# Reshaping a nanobody against a DUF503 domain-containing protein

The target is a DUF503 domain-containing protein from Epsilonproteobacteria.

Target sequence: MTLTYANLRIDLPFVSSKKGRRAIINSIKERLSKLNCSLLDISGEYPKEAEIAISFLSPNEQSAISKIEKIETLLETKFPEIEAVLTYDFI

Starting nanobody: QLQLVESGGGLVQAGGSMRLSCAASGFTSLNRAGWHRQAPGKQRELVAKIGRISIFYDDSVKGRFTISRDNTKNTVYLQMNSLKVEDTAVYYCAAPDGDETGDFKYWGQGTQVTVSS

Modelled complex:
Amino acid sequence: MTLTYANLRIDLPFVSSKKGRRAIINSIKERLSKLNCSLLDISGEYPKEAEIAISFLSPNEQSAISKIEKIETLLETKFPEIEAVLTYDFI
Amino acid sequence: QLQLVESGGGLVQAGGSMRLSCAASGFTSLNRAGWHRQAPGKQRELVAKIGRISIFYDDSVKGRFTISRDNTKNTVYLQMNSLKVEDTAVYYCAAPDGDETGDFKYWGQGTQVTVSS
């Protein structure tokens, strides 16, 4: 049993307000929710950056890595215009 | 012919820094790669892994090591800071078959890192 914590940092240079950022974050969270993850918007005050905390349980590290790769693919295919870094740890 | 070649290893004093490079040839892209290490008498262990946007560090190196990629050179780096004697090992660069997910299939020959007290 593996517990994964992931941090998704997103650069949004085209965003001018926290309201505009929230709309983008909500769209991302909606898509990611289909992957059986817990999701929390932890973004700060700077509207051109977003940060989402992600957690999920997996049977083992291999299946956890597979889900990380599914998250990468989803972001690439559904949100190709954003730049992001996804860091993760096994707890 | 797909090939990974590590470089940058050597002898360094504890507390020092070192940068390893992994040059990839024959790959269309190097979107997924990892650094592993093997100390004498121990099994090979994952140190850091880089995907298209994902980054992983083993707990023993977190905050001290940084993995990065230069897409124009098809090269992956491991910047190692605050080195400890227990970081002494042969370091291997690894990559999967193509851009697909899964276990690493291609491995370099390794580069020795020796950290002296």
């Amino acid at each position: 049993m593996t517990l994964t914590y992931a941090n998704l940092r997103i650069d949004l240079p085209f965003v001018s307000s926290k309201k505009g950022r929230r709309a983008i974050i909500n769209s991302i969270k909606e898509r990611l929710s289909k992957l059986n993850c817990s999701l929390l918007d932890i973004s700060g005050e700077y509207p051109k950056e977003a940060e989402i905390a992600i957690s999920f349980l997996s049977p083992n590290e291999q299946s956890a890595i597979s889900k990380i790769e599914k998250i990468e693919t989803l972001l690439e295919t559904k949100f190709p215009e954003i730049e992001a870094v996804l860091t993760y740890d096994f707890i | 012919q797909l090939q990974l070649v590590e470089s940058g290893g050597g002898l360094v004093q504890a507390g020092g820094s070192m940068r390893l490079s992994c040059a990839a040839s024959g790959f269309t892209s190097l979107n997924r790669a990892g650094w592993h290490r093997q100390a004498p008498g121990k099994q090979r262990e994952l140190v850091a892994k880089i995907g298209r946007i994902s980054i992983f560090y083993d707990d023993s190196v977190k905050g001290r090591f940084t993995i990065s990629r230069d897409n124009t050179k098809n090269t992956v780096y491991l910047q190692m800071n605050s080195l400890k004697v227990e970081d002494t090992a042969v370091y291997y660069c690894a990559a999967p078959d193509g851009d697909e997910t899964g276990d690493f299939k291609y491995w370099g020959q390794g580069t020795q890192v020796t950290v002296s007290s």

All structures and effects on binding described here are computed predictions, not measurements.

## CDR2 and the neighboring loops

The first candidate changes the binder's R to K at position 32 in CDR1 and S to G at position 54 in CDR2, numbering sequentially along the chain. The pair is predicted to impair binding severely. In the parent, the best design so far, R32 forms salt bridges with target E69 and E72, while S54 hydrogen-bonds to E72 and rests against target L86 and Y88. The candidate has no reliable bound arrangement, and either substitution could be responsible.

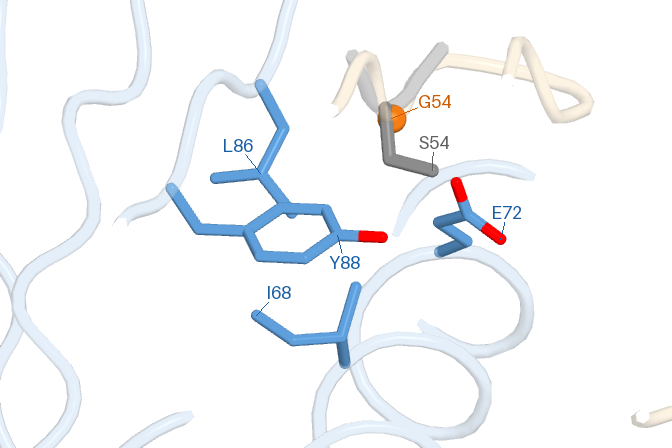
S to G at position 54, with the old side chain in gray, the new residue in orange and target I68, E72, L86 and Y88 in blue. Each close-up shows one of several predicted models, with close polar atoms joined by dashes; only those that persist from model to model count as bonds in the text.

Next come I to M at position 55 in CDR2 and G to L at position 102 in CDR3, which together are predicted to strengthen binding. M55 preserves the contact with target V85 and the backbone hydrogen bonds to target L86 and Y88. Where glycine only grazes target E69, leucine lies against Q62 and I65 of the target helix. Binder R52 shifts its packing from target E76 to E72, and binder R32 loses its salt bridge to E72. Added nonpolar contact may explain the gain, and both substitutions enter the parent.

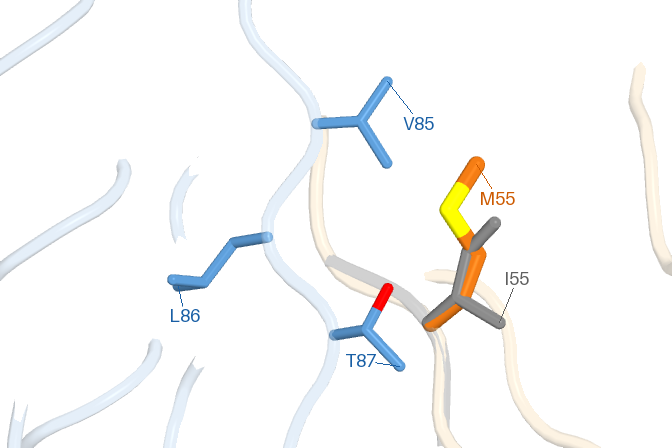
I to M at position 55, beside target V85, L86 and T87.

Changing I to W at position 53 is strongly disfavored by the calculation. The parent's I53 nestles among target E72, A84 and L86, and its backbone pairs with that of L86. With tryptophan, no dependable complex emerges, suggesting that the ring is too bulky for this space between helix and strand.

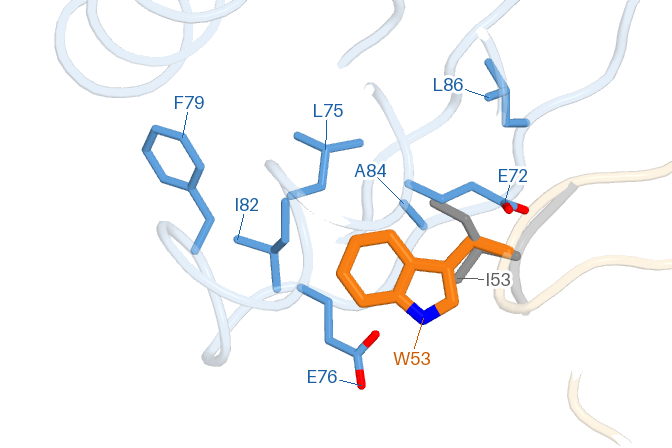
I to W at position 53, among target E72, L75, E76, A84 and L86.

K to R at position 49, in CDR2, is predicted to improve binding and is carried forward. Lysine only brushes target I65 and Y88, and arginine does the same while just reaching target E69. Its broad charged group may suit that acidic neighborhood, but such light contacts do not establish a cause.

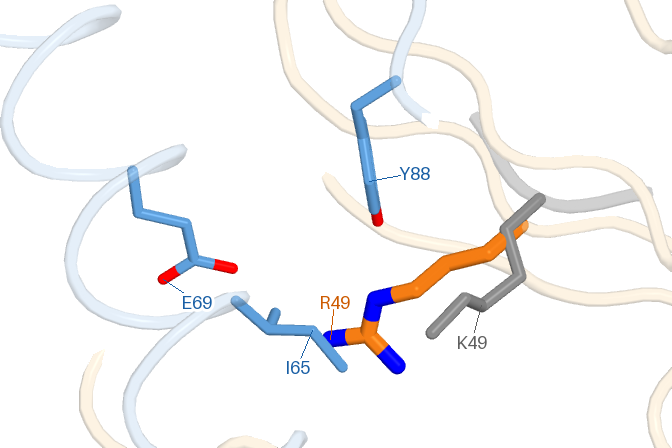
K to R at position 49, near target I65, E69 and Y88.

## CDR2 between the target's helix and strand

With S to R at position 54, predicted binding is far weaker. Serine hydrogen-bonds to target E72 through both side chain and backbone, whereas the arginine candidate cannot be placed with confidence. A positive charge might seem apt beside glutamate, but the long side chain probably fits poorly here.

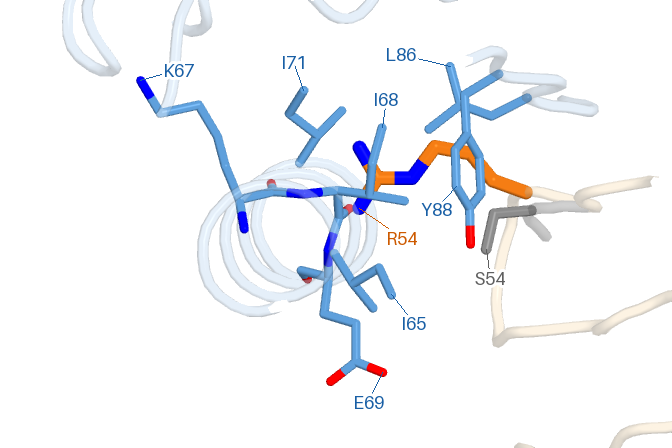
S to R at position 54, overlaid on the parent's pose near target I65, I68, E69, L86 and Y88.

Another candidate takes S to Y at position 54 and is predicted to weaken binding. Tyrosine extends the packing to target I68 and E69 and hydrogen-bonds to E69. The backbone bond to target E72 survives, but the side-chain bond is gone. The extra contact apparently does not repay the loss of serine's fit.

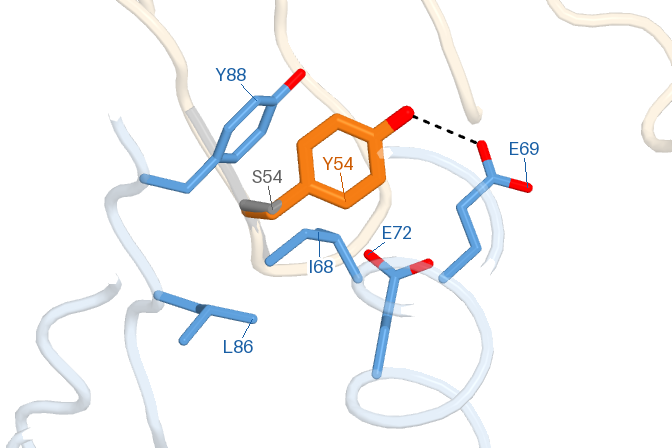
S to Y at position 54, with target I68, E69, E72, L86 and Y88.

M to I at position 55, combined with F to Y at position 56, is disfavored by the calculation. Isoleucine retains the backbone pairing but gives up methionine's contacts with target V85 and T87. Tyrosine lies against target Y88 and F90 just as phenylalanine does. The lost packing points toward position 55, although a cost from the new hydroxyl cannot be excluded.

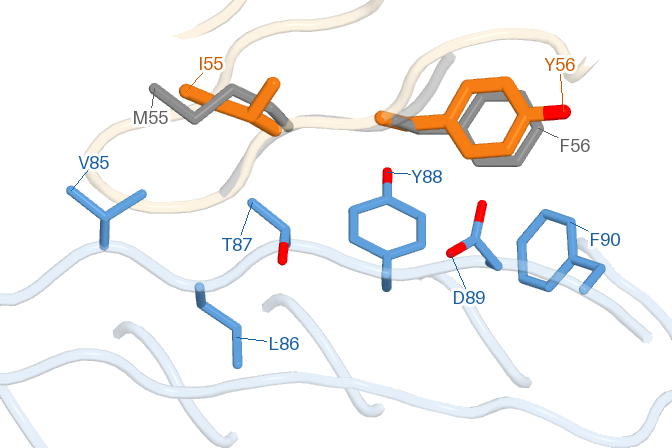
M to I at position 55 and F to Y at position 56, along target V85 through F90.

Substituting S to I at position 54 is predicted to impair binding greatly, leaving no credible docked structure. Isoleucine has no hydroxyl to offer target E72, and its branching close to the backbone may crowd the spot that serine occupies beside target L86 and Y88.

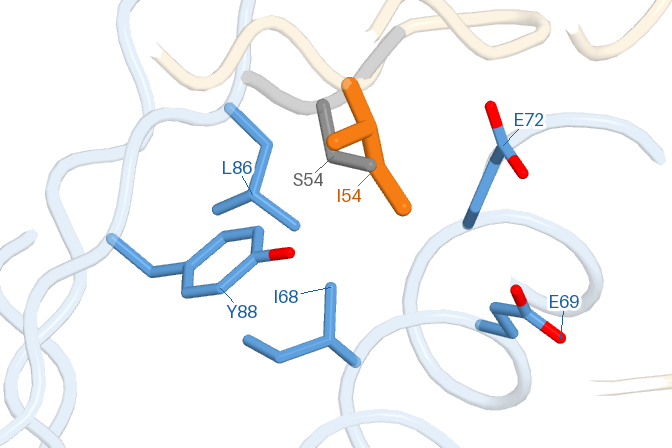
S to I at position 54, near target I68, E69, E72, L86 and Y88.

The next candidate pairs I to Y at position 53 with F to H at position 56, and the calculation strongly disfavors it. In the parent, I53 meets target A84 and L86, and F56 meets target Y88 and F90. The candidate's placement is uncertain. Tyrosine may be too large, as tryptophan seems to be, or histidine too polar for its aromatic neighbors.

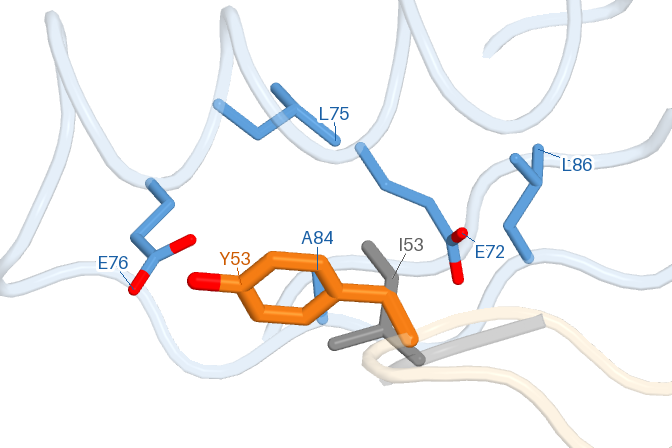
I to Y at position 53, among target E72, L75, E76, A84 and L86.

## CDR1, CDR3 and the rim of the interface

N to D at position 31, in CDR1, is predicted to strengthen binding and joins the parent. Neither residue is in sustained contact with the target. Elsewhere, binder D103 gains a hydrogen bond to target Q62, and binder S54 stops packing against target E72 while still hydrogen-bonding to it. An indirect effect on the loops is possible, but nothing at position 31 itself explains the result.

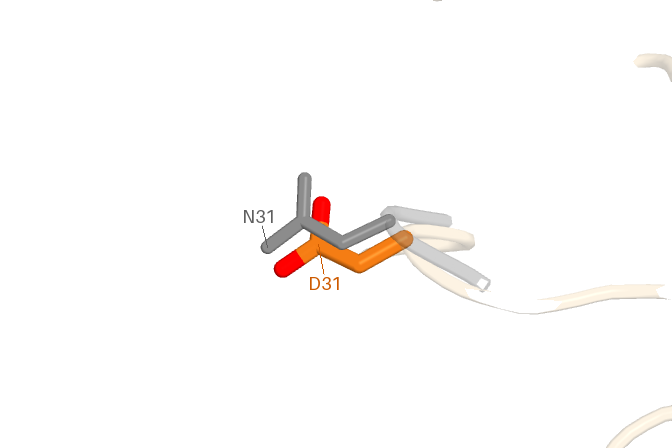
N to D at position 31, with no target residue close enough to draw.

Together, G to S at position 51 in CDR2 and L to D at position 102 are predicted to weaken binding sharply. Serine turns a glancing contact with target E72 into a hydrogen bond. Aspartate, however, hardly reaches the target helix, where leucine covers Q62, I65 and S66. The binder also loses the packing of R32 against target E69 and of I53 against target L86, along with the bond from D103 to target Q62. A short, charged side chain probably suits this patch poorly, though S51 may also disturb CDR2.

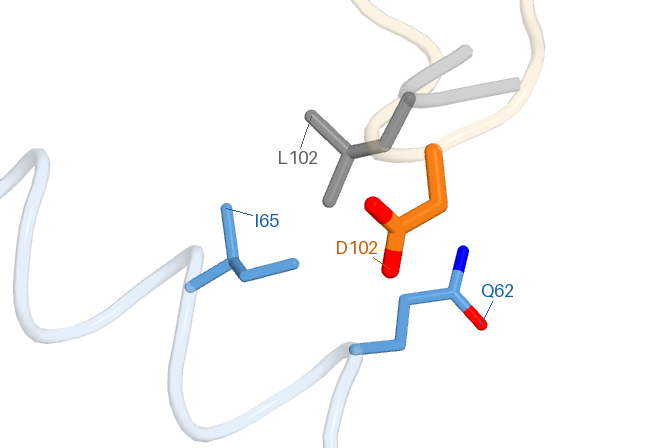
L to D at position 102, with the parent overlaid on the new pose beside target Q62 and I65.

K to R at position 105, in CDR3, leaves predicted binding essentially unchanged. Neither side chain engages the target consistently, and the charge is the same, so there is little to gain or lose. The parent keeps lysine.

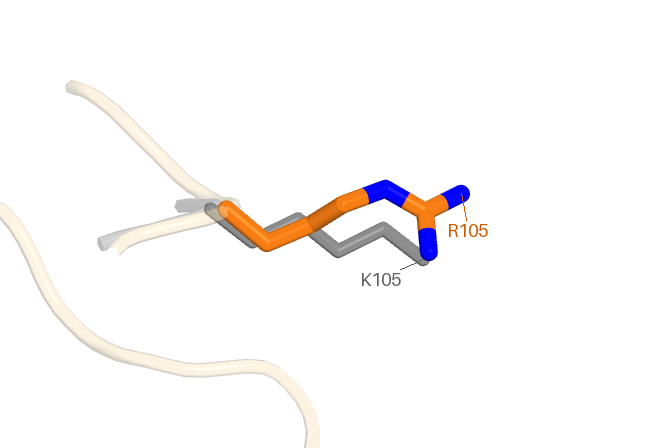
K to R at position 105, with no target residue near enough to show.

For L to Q at position 102, the calculation shows no clear preference. Glutamine rests against target Q62 and I65 as leucine does, and exchanges packing against target S66 for a hydrogen bond. This site therefore seems to accept a neutral polar side chain long enough to reach the helix. Leucine stays.

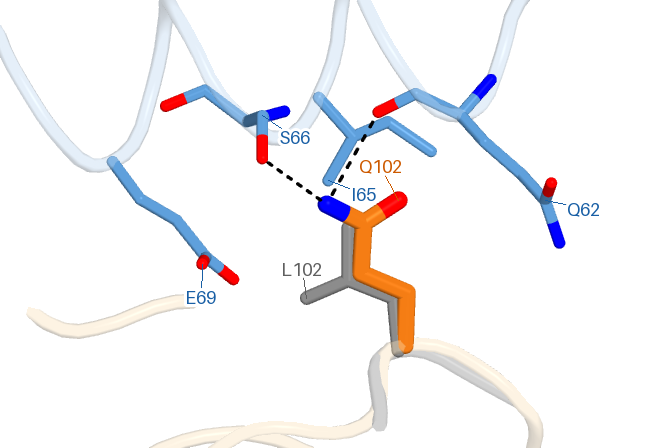
L to Q at position 102, against target Q62, I65, S66 and E69.

## The strand pairing and its surroundings

M to I at position 55, this time alone, is predicted to impair binding. The backbone bonds to target L86 and Y88 persist, but packing against target V85 disappears. Binder R52 also loses a hydrogen bond to the backbone of target E69, and gains elsewhere, including a salt bridge from binder R49 to E69, do not compensate. This candidate isolates a benefit of methionine, whose flexible, unbranched chain may lie more easily across the strand.

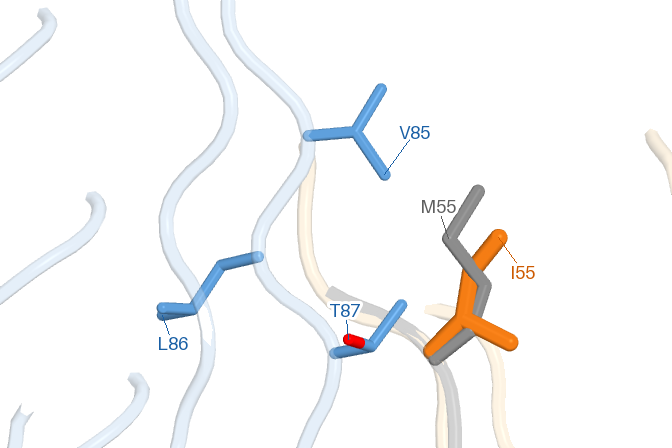
M to I at position 55, beside target V85, L86 and T87.

In CDR3, P to A at position 96 and D to G at position 99 are jointly favored by the calculation, and both pass into the parent. Neither position holds a lasting contact with the target before or after, and binder R32 loses its packing against target E69, so the contacts do not account for the gain. A freer loop, or less negative charge near an acidic target, could contribute.

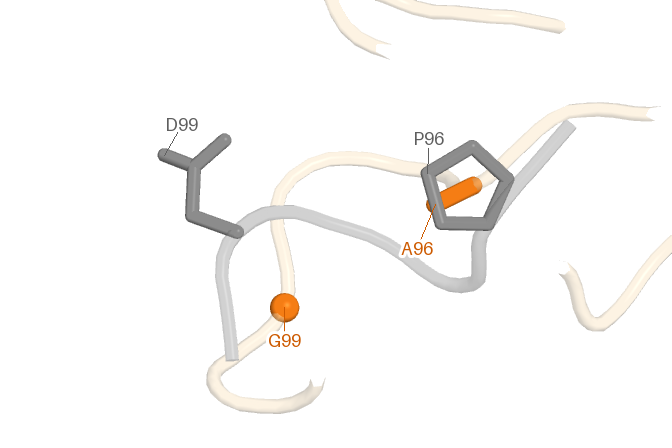
P to A at position 96 and D to G at position 99, with no target residue close enough to draw.

G to L at position 51 with S to D at position 54 is predicted to impair binding severely, and no trustworthy complex results. In the parent, G51 skims target E72 and S54 hydrogen-bonds to it. Aspartate would set a negative charge beside that glutamate, while leucine adds bulk where there is no side chain. Either could disrupt the loop's fit.

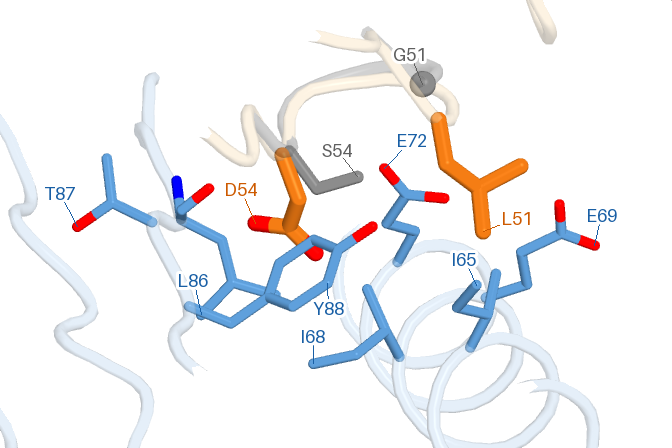
S to D at position 54 and G to L at position 51, overlaid on the parent's pose near target I68, E69, E72, L86 and Y88.

Combining S to K at position 54 with L to V at position 102 greatly weakens predicted binding. The parent's S54 bonds to target E72 and its L102 covers target Q62, I65 and S66, but the candidate finds no convincing position. Lysine may share arginine's difficulty at position 54, though the effect of the shorter valine cannot be separated.

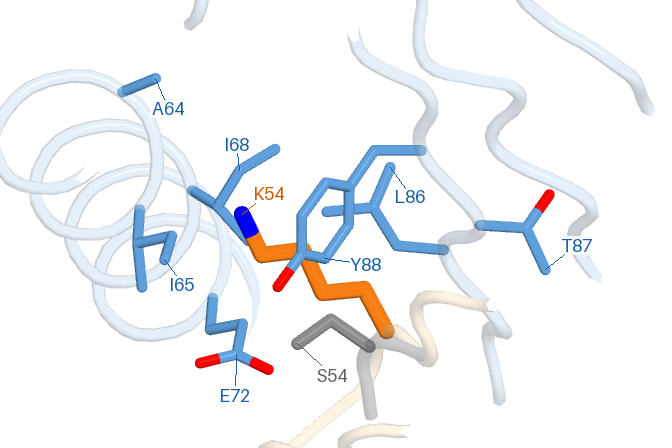
S to K at position 54, overlaid on the parent's pose near target I65, I68, E72, L86 and Y88.

A candidate with R to K at position 32 and S to F at position 54 is heavily disfavored by the calculation. It alters both the residue that forms a salt bridge with target E69 and the hydroxyl that bonds to target E72, and its bound structure is too uncertain to interpret. Tyrosine at position 54 does retain a defined complex, so size alone is an unlikely explanation. The missing hydroxyl or the lysine may make the difference.

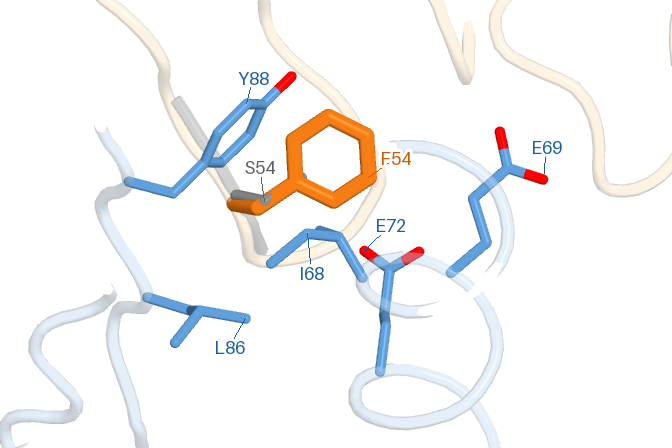
S to F at position 54, with target I68, E69, E72, L86 and Y88.

M to T at position 55 is predicted to weaken binding by a large margin. The backbone still pairs with target L86 and Y88, but the side chain no longer packs against target V85. Threonine branches near the backbone like isoleucine and is also smaller and more polar, which may explain its greater cost.

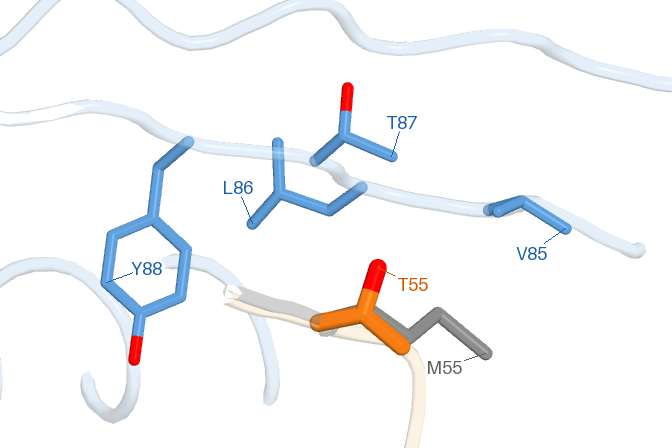
M to T at position 55, along target V85, L86, T87 and Y88.

## The whole interface

The best design carries N to D at position 31, K to R at position 49, I to M at position 55, P to A at position 96, D to G at position 99 and G to L at position 102. It is predicted to bind far better than the starting nanobody, and its interface is modelled with confidence.

Final nanobody: QLQLVESGGGLVQAGGSMRLSCAASGFTSLDRAGWHRQAPGKQRELVARIGRISMFYDDSVKGRFTISRDNTKNTVYLQMNSLKVEDTAVYYCAAADGGETLDFKYWGQGTQVTVSS

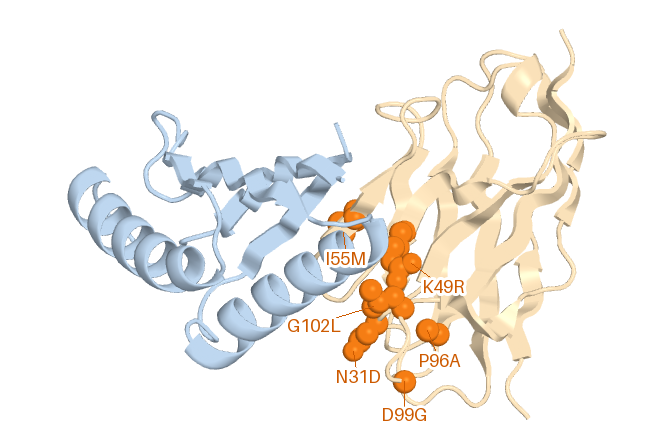
The final complex, with the target in pale blue, the binder in pale orange and side chains that differ from the start as orange spheres.

The predictions favor a binder whose CDR2 backbone pairs with the target strand at L86 and Y88 while hydrogen-bonding to E72 on the target helix. Binder position 54 calls for serine, which combines small size with a hydroxyl for E72, and every candidate that replaces it is disfavored. Around it, the preferred residues are a compact hydrophobic isoleucine at 53, methionine at 55 to reach target V85, and phenylalanine at 56 against target Y88 and F90, although position 56 is never varied alone.

Along the helix, the favored design uses R32 and R52 for salt bridges to target E69 and E76, respectively, and R49 rests against target I65. At binder position 102, leucine and glutamine serve about equally against target Q62, I65 and S66. Away from the contact surface, the calculation also favors binder D31 and the combination of A96 and G99, for reasons that remain unclear.

The predictions argue against replacing serine at 54, placing large rings at 53, or using isoleucine or threonine at 55. On the less direct evidence of paired substitutions, they also discourage adding a side chain at 51 or an aspartate at 102.